Researcher: The starting design is a nanobody (VHH) against a GLPGLI family protein from Chryseobacterium.

Target: MMKNFLPRLISFVVIFFLSNQVYSQNLMFVYDYTYKPDSLSENSEKEPMFLWINNKQSTFASYERLTTDSLYVHDKNTDFTKGKIFWKINKSLSSGEITETQYSYPVMYSFPDDIKLSWELINETKTSFGYTLYKAKTRFRGRIWEAWYCPKIPISDGPFKFKGLPGIIFEISDTRNAHSFSLIKLYKTNLDVSGLKSSLFIDKQQRISKKEYLKLKKIELDDPARGFKADVYSGKIVLKDRDPNEIIRGIEKKALEDRKKNNNPIELNQH

Starting binder: DVQLVESGGGLVQPGGSLRLSCAASESISSINVLAWYRQGPGEQRELVAVISNSGSTQYADSVKGRFTISRDNAKNMVYLLMSNLRPEDTAVYYCNRRFLGPWGQGTQVTVSS

Co-folded model of the target and the binder:
Amino acid sequence: MMKNFLPRLISFVVIFFLSNQVYSQNLMFVYDYTYKPDSLSENSEKEPMFLWINNKQSTFASYERLTTDSLYVHDKNTDFTKGKIFWKINKSLSSGEITETQYSYPVMYSFPDDIKLSWELINETKTSFGYTLYKAKTRFRGRIWEAWYCPKIPISDGPFKFKGLPGIIFEISDTRNAHSFSLIKLYKTNLDVSGLKSSLFIDKQQRISKKEYLKLKKIELDDPARGFKADVYSGKIVLKDRDPNEIIRGIEKKALEDRKKNNNPIELNQH
Amino acid sequence: DVQLVESGGGLVQPGGSLRLSCAASESISSINVLAWYRQGPGEQRELVAVISNSGSTQYADSVKGRFTISRDNAKNMVYLLMSNLRPEDTAVYYCNRRFLGPWGQGTQVTVSS
């Protein structure tokens, strides 16, 4: 309930701001991500996300998935990975290039995403963590997003694909309350987060274009049993007493049910 | 790579006015957010004013009502019109799009009492 590290967060931020090498300080921003997977339901999900900034690069991914390297969970923790968010976003803060990584069993696909954000600056301020935040608004891929950014931390970055404001984004949410990111802590770390990837879910990793990814995604949506069929054909799965059509129909039914419950993505019109 | 070069600084009396200019080496029409920062002697660099491509603006409280940011995309210029200048406005002023180094040389503004 209460944050026990607030004075330490303020201390670290002050030290951080006095350095002209802000992007080389190996910084971790942790956000509460609250979202509604189904636009027809009042149910929301929560997952902590991290934004790790080092050497003019940033990584935005699930904080729960980070625990497989055990740096943040050293006790007798579970053998399974927590968290439901499997994608990650990498940004070059110098060039503005974005790489998106998505999981489509059994492959992690990485692809560039060339975006431009048009921010409208709003003459409103508020205070959070002792900082004055400034408001801005953007329309991005079917949603209107309202952001609060901190000029005292002059890093032009934020959650997900959001960037381009003259300070780090502390808070951003869409105006329909479907997706919200709110900063909960900030600290300096010596950890190389790029080496702490959750390997439990990566069978192979492939770099493709965004166009190729969207084509593969459409094929998967049109035939959700495609991977099962391929495994049976190749001999990776051998069925002795089971009708493969029963398994295929089960996969198709589950995929339809999952789509009914997961209809409210961050980016609209990407399916 | 867009280069941004600041100019127009100088020595001015308190209450005076000055217009700073920021010339871009390439078109700024595709650059959404541009800003002026300043750094006074022994101080941290601070945001002064921000302008979007749509013309919306934001100002630090210390300069509201005295400073006006503008952009002219056709001329690849960003301006800062400073009025009613005070000794505490003395600083090197920088124009930037990335809000992270490398910074230009800046332009010195000195308000002498």

How does it sit?

Modeller: All structures and outcomes here are computed rather than measured, so real binding may differ. Numbering runs sequentially along each chain and follows no antibody scheme.

The binder's CDR2 gathers V50, S52, S56 and Q58 around L121 in a target loop, with Q58 also reaching the target's strands. In CDR1, N32 and V33 meet the same loop around target W119. Framework residues Y37 and L47 contact target P166, as does CDR3's F99, while the binder's R98 reaches target S94 and its L100 lies against target Y23 and K56.

Researcher: Call the best design at each point the parent. In CDR2, I51 only grazes target L121. How does the I51M variant bind compared with the parent?

Modeller: It is predicted to bind about as the parent does, so I51 stays. Methionine also just grazes L121. Elsewhere, binder N32 gains a hydrogen bond to the target's L117 backbone and binder F99 meets target P154, without evident benefit.

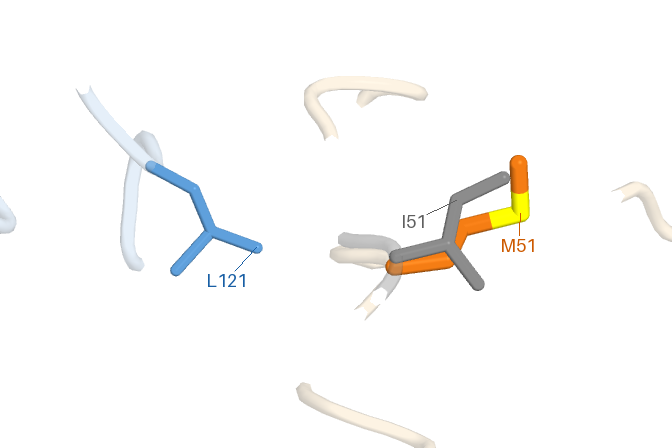
Binder replacement I51M beside target L121, with the old side chain gray, the new one orange and the target's residues blue. Each close-up shows one of several predicted models, with close polar atoms joined by dashes; the text goes by what most predictions agree on, which may be fewer bonds.

Researcher: Binder V50 rests against target L121 and P166. What is the effect of V50Q?

Modeller: Negative, and strongly so in the prediction. The variant has no reliable placement on the target, so its contacts are unknown. Glutamine probably pushes a longer, polar side chain into a hydrophobic space that suits valine. V50 stays.

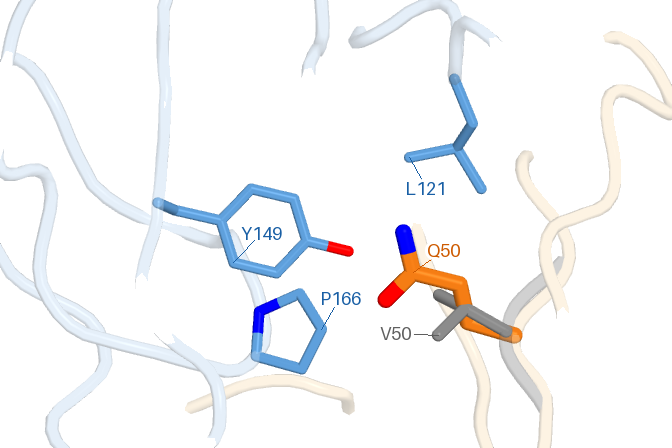
The V50Q variant laid onto the parent's pose, with target L121, Y149 and P166.

Researcher: Binder S56 touches target L121 and hydrogen bonds to its backbone. How would binding shift with S56T?

Modeller: It is expected to weaken, so serine stays. Threonine keeps both interactions, and the contacts therefore don't explain the loss. Its extra methyl group may be awkward so close to the target's backbone.

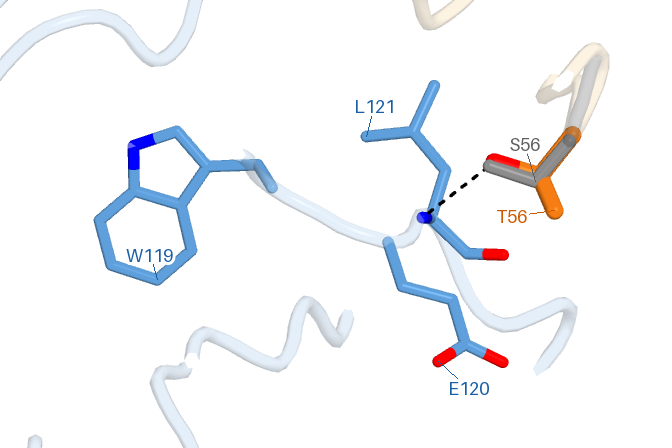
Binder replacement S56T with target W119, E120 and L121.

Researcher: In CDR3, R98 hydrogen bonds to the backbone of target S94. Describe how the R98N variant binds.

Modeller: It binds more tightly than the parent in the prediction, and becomes the new parent. Asparagine gives up that bond and only brushes target Y23, S156, G164, L165 and P166. Binder F99 trades target L165 for P154, and binder Y37 loses its hydrogen bond to the target's P166 backbone. These contacts offer no clear explanation, though a shorter, uncharged side chain may fit more easily beside this largely nonpolar loop.

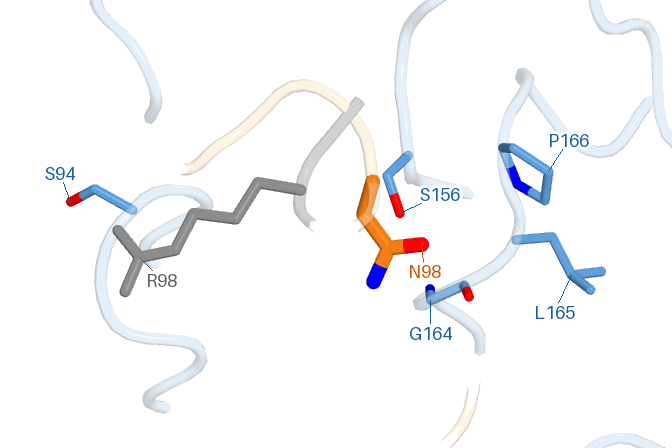
Binder replacement R98N with target S94, S156, G164, L165 and P166.

Researcher: In this parent, CDR1's V33 lies against target W119 and P166. What is the effect of V33I?

Modeller: Positive for predicted binding, so I33 joins N98 in the parent. Isoleucine keeps those contacts and also reaches target L121. Its extra carbon probably fills a gap in this hydrophobic patch while preserving valine's branched shape.

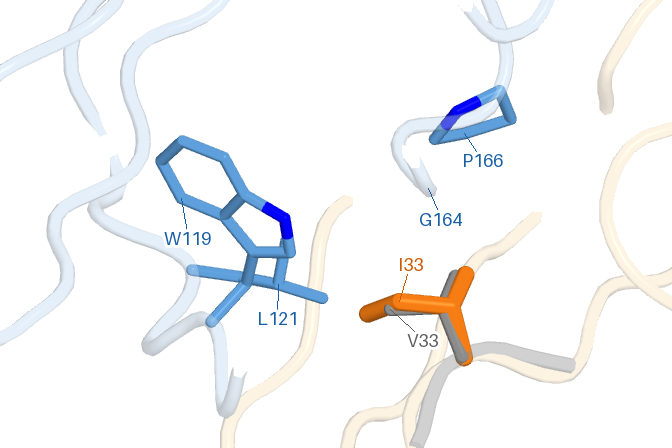
Binder replacement V33I with target W119, L121, G164 and P166.

Researcher: Binder Y59 makes only glancing contact with target Y134. How would binding shift with Y59D?

Modeller: It is not expected to shift appreciably, and Y59 stays. Aspartate just skims target N123 and Y134. The position seems too peripheral for even a new charge to matter much.

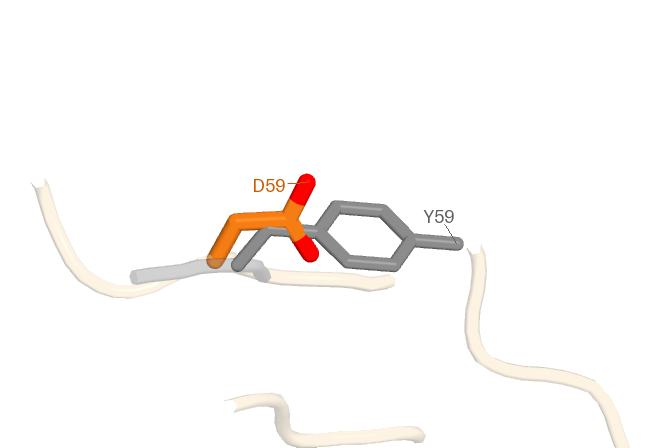
Binder replacement Y59D, with no target residue close enough to be drawn.

Researcher: CDR3's F99 leans on target P154. How does the F99A variant compare with the parent?

Modeller: Its modelled binding is much the same, so F99 is kept. Alanine touches target P154 and P166, and binder L100 gains contact with target S156. Those adjustments may offset the missing ring, or the ring may contribute little.

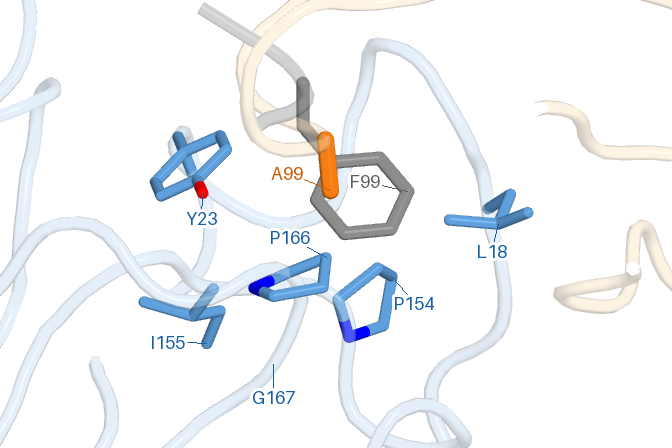
Binder replacement F99A with target L18, Y23, P154, I155, P166 and G167.

Researcher: Binder N32 sits against target S118 and hydrogen bonds to the backbone of target W119. What does N32L do to binding?

Modeller: The predicted effect is negative, and N32 stays. Leucine touches target K116 instead, and binder I33 loses contact with target W119. In CDR2, S56 and Q58 gain contacts with target E120 and I122 respectively, and Y59 gains a backbone hydrogen bond to target N123, but these don't compensate. Leucine's side chain cannot hydrogen bond, which probably costs CDR1 its anchor.

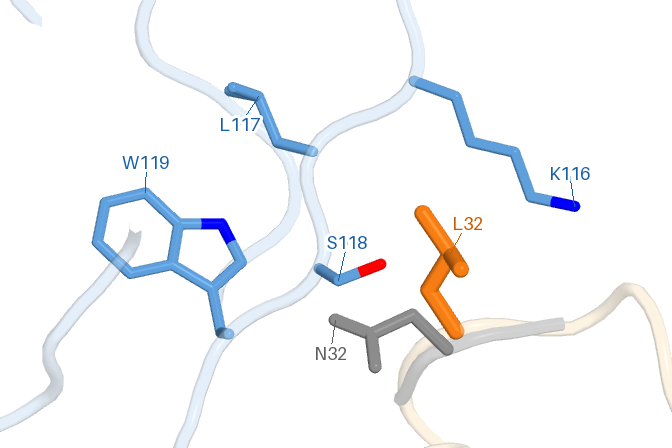
Binder replacement N32L with target K116, L117, S118 and W119.

Researcher: Binder S52 also lies against the target, at L121. How would binding shift if it took on S52Q?

Modeller: It would likely weaken sharply, according to the prediction, so S52 stays. No dependable bound arrangement emerges. My inference is that serine sits too close to the target loop to leave room for glutamine.

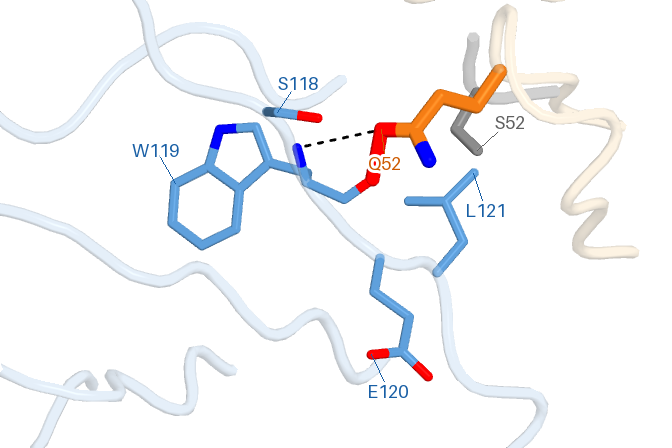
Binder replacement S52Q with target S118, W119, E120 and L121.

Researcher: The parent's N98 now rests on target G164. Describe how the N98T variant binds.

Modeller: It is computed to bind about as well as the parent, which keeps N98. Threonine lies against target G164, L165 and P166, but the broader contact brings no clear gain. That fits the idea that being compact and uncharged matters more here than the exact contacts.

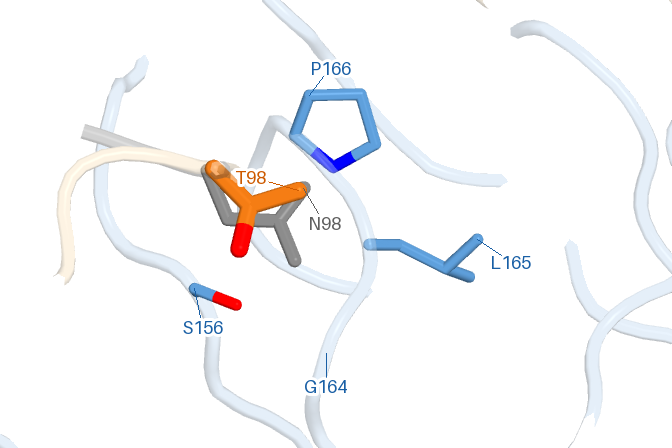
Binder replacement N98T with target S156, G164, L165 and P166.

Researcher: Binder S56 still touches target L121 and bonds to its backbone. What is the effect of S56L?

Modeller: Negative, with a large predicted loss, so serine remains. The variant cannot be placed on the target with confidence. Leucine removes the hydroxyl and adds bulk. Since threonine keeps the hydrogen bond and still does worse than serine, size probably matters in its own right.

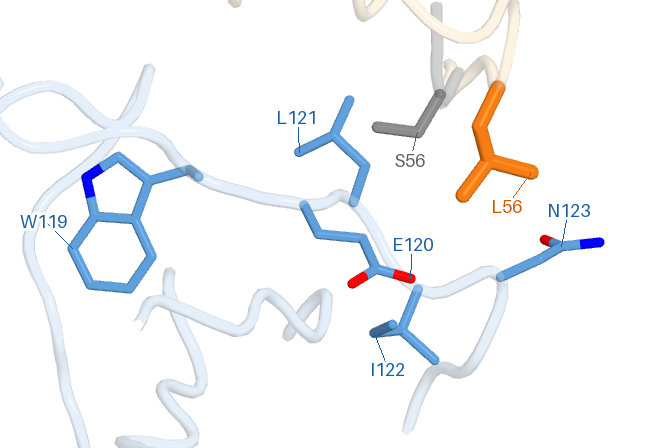
Binder replacement S56L with target W119, E120, L121, I122 and N123.

Researcher: Back at binder N32, which contacts target S118 and the W119 backbone, how would N32S shift binding?

Modeller: Predicted binding hardly moves, and the parent keeps asparagine. Serine loses the S118 contact but hydrogen bonds to the backbones of target L117 and W119. Set beside leucine, this suggests the position needs a small polar group that can bond to the loop's backbone.

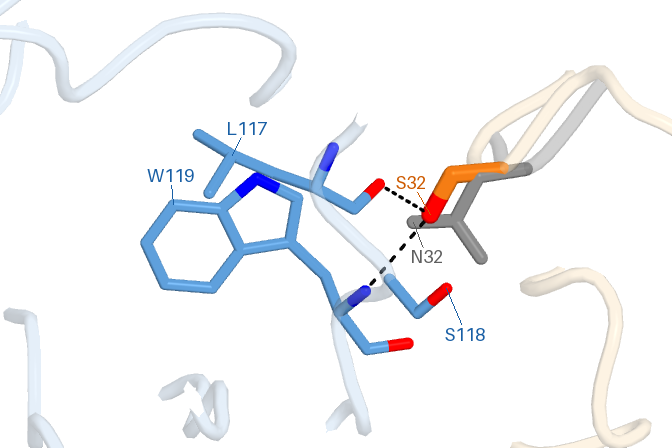
Binder replacement N32S with target L117, S118 and W119.

Researcher: CDR2's T57 lightly brushes target L121 and N123. How does the T57A variant bind relative to the parent?

Modeller: About equally, by prediction, so T57 stays. Alanine retains only a faint contact with L121. Although it lies between closely engaged residues, this side chain seems to contribute little.

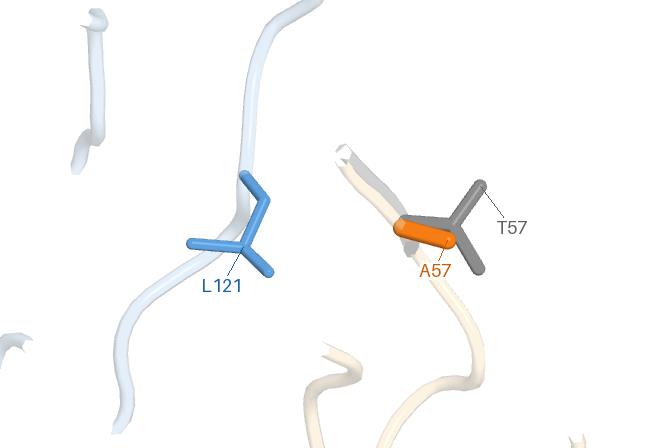
Binder replacement T57A with target L121.

Researcher: Binder Q58 lies against target L121, Y134 and Y149, and hydrogen bonds to Y149 and the backbones of target I122 and K135. What is the effect of Q58I?

Modeller: Negative, with far weaker predicted binding, so Q58 stays. Isoleucine touches target L121, N123 and Y134 but makes none of those hydrogen bonds. Glutamine's amide can both donate and accept them, and hydrophobic contact apparently cannot substitute.

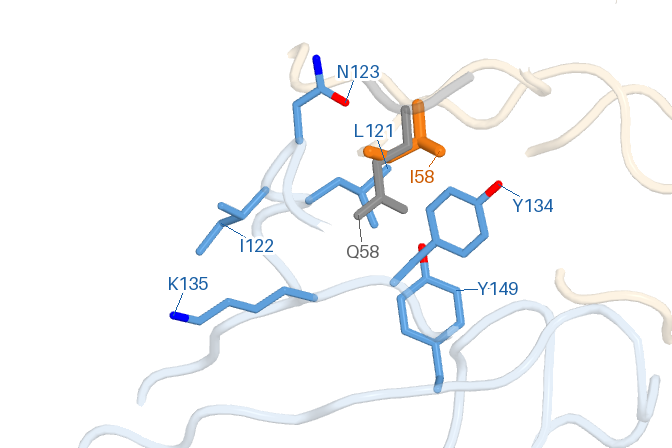
Binder replacement Q58I with target L121, I122, N123, Y134, K135 and Y149.

Researcher: Which design is best overall?

Modeller: The one carrying R98N and V33I. It is predicted to bind far better than the starting design, with a confidently modelled interface.

Final binder: DVQLVESGGGLVQPGGSLRLSCAASESISSINILAWYRQGPGEQRELVAVISNSGSTQYADSVKGRFTISRDNAKNMVYLLMSNLRPEDTAVYYCNRNFLGPWGQGTQVTVSS

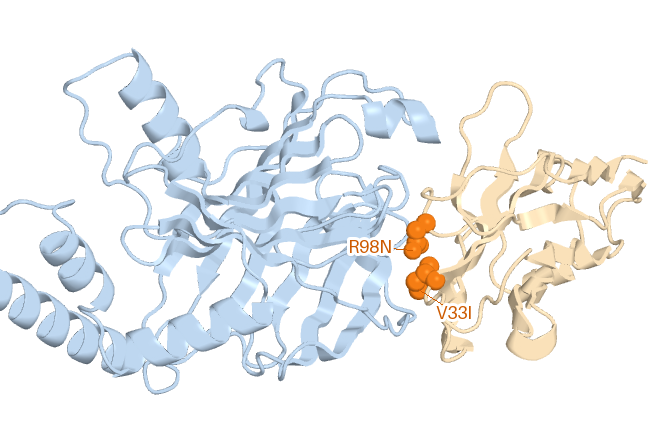
The whole final complex, with the target pale blue, the binder pale orange, and binder I33 and N98 as orange spheres.

Researcher: What does this target want from a binder?

Modeller: The predictions favor hydrophobic cover for target W119, L121 and P166, bordered by hydrogen bonds to the target's backbone. On the binder, that means isoleucine at 33 and valine at 50, with glutamine at 58 for its hydrogen bond network, serine at 52 and 56, and asparagine or serine at 32. At 98 they favor a compact, uncharged residue, asparagine or threonine, over arginine. Binder positions 51, 57, 59 and 99 tolerate the replacements tried but gain nothing clear from them.

The predictions argue against enlarging binder S52 or S56, putting a long polar side chain at 50, or exchanging the hydrogen-bonding groups at 32 and 58 for hydrophobic ones.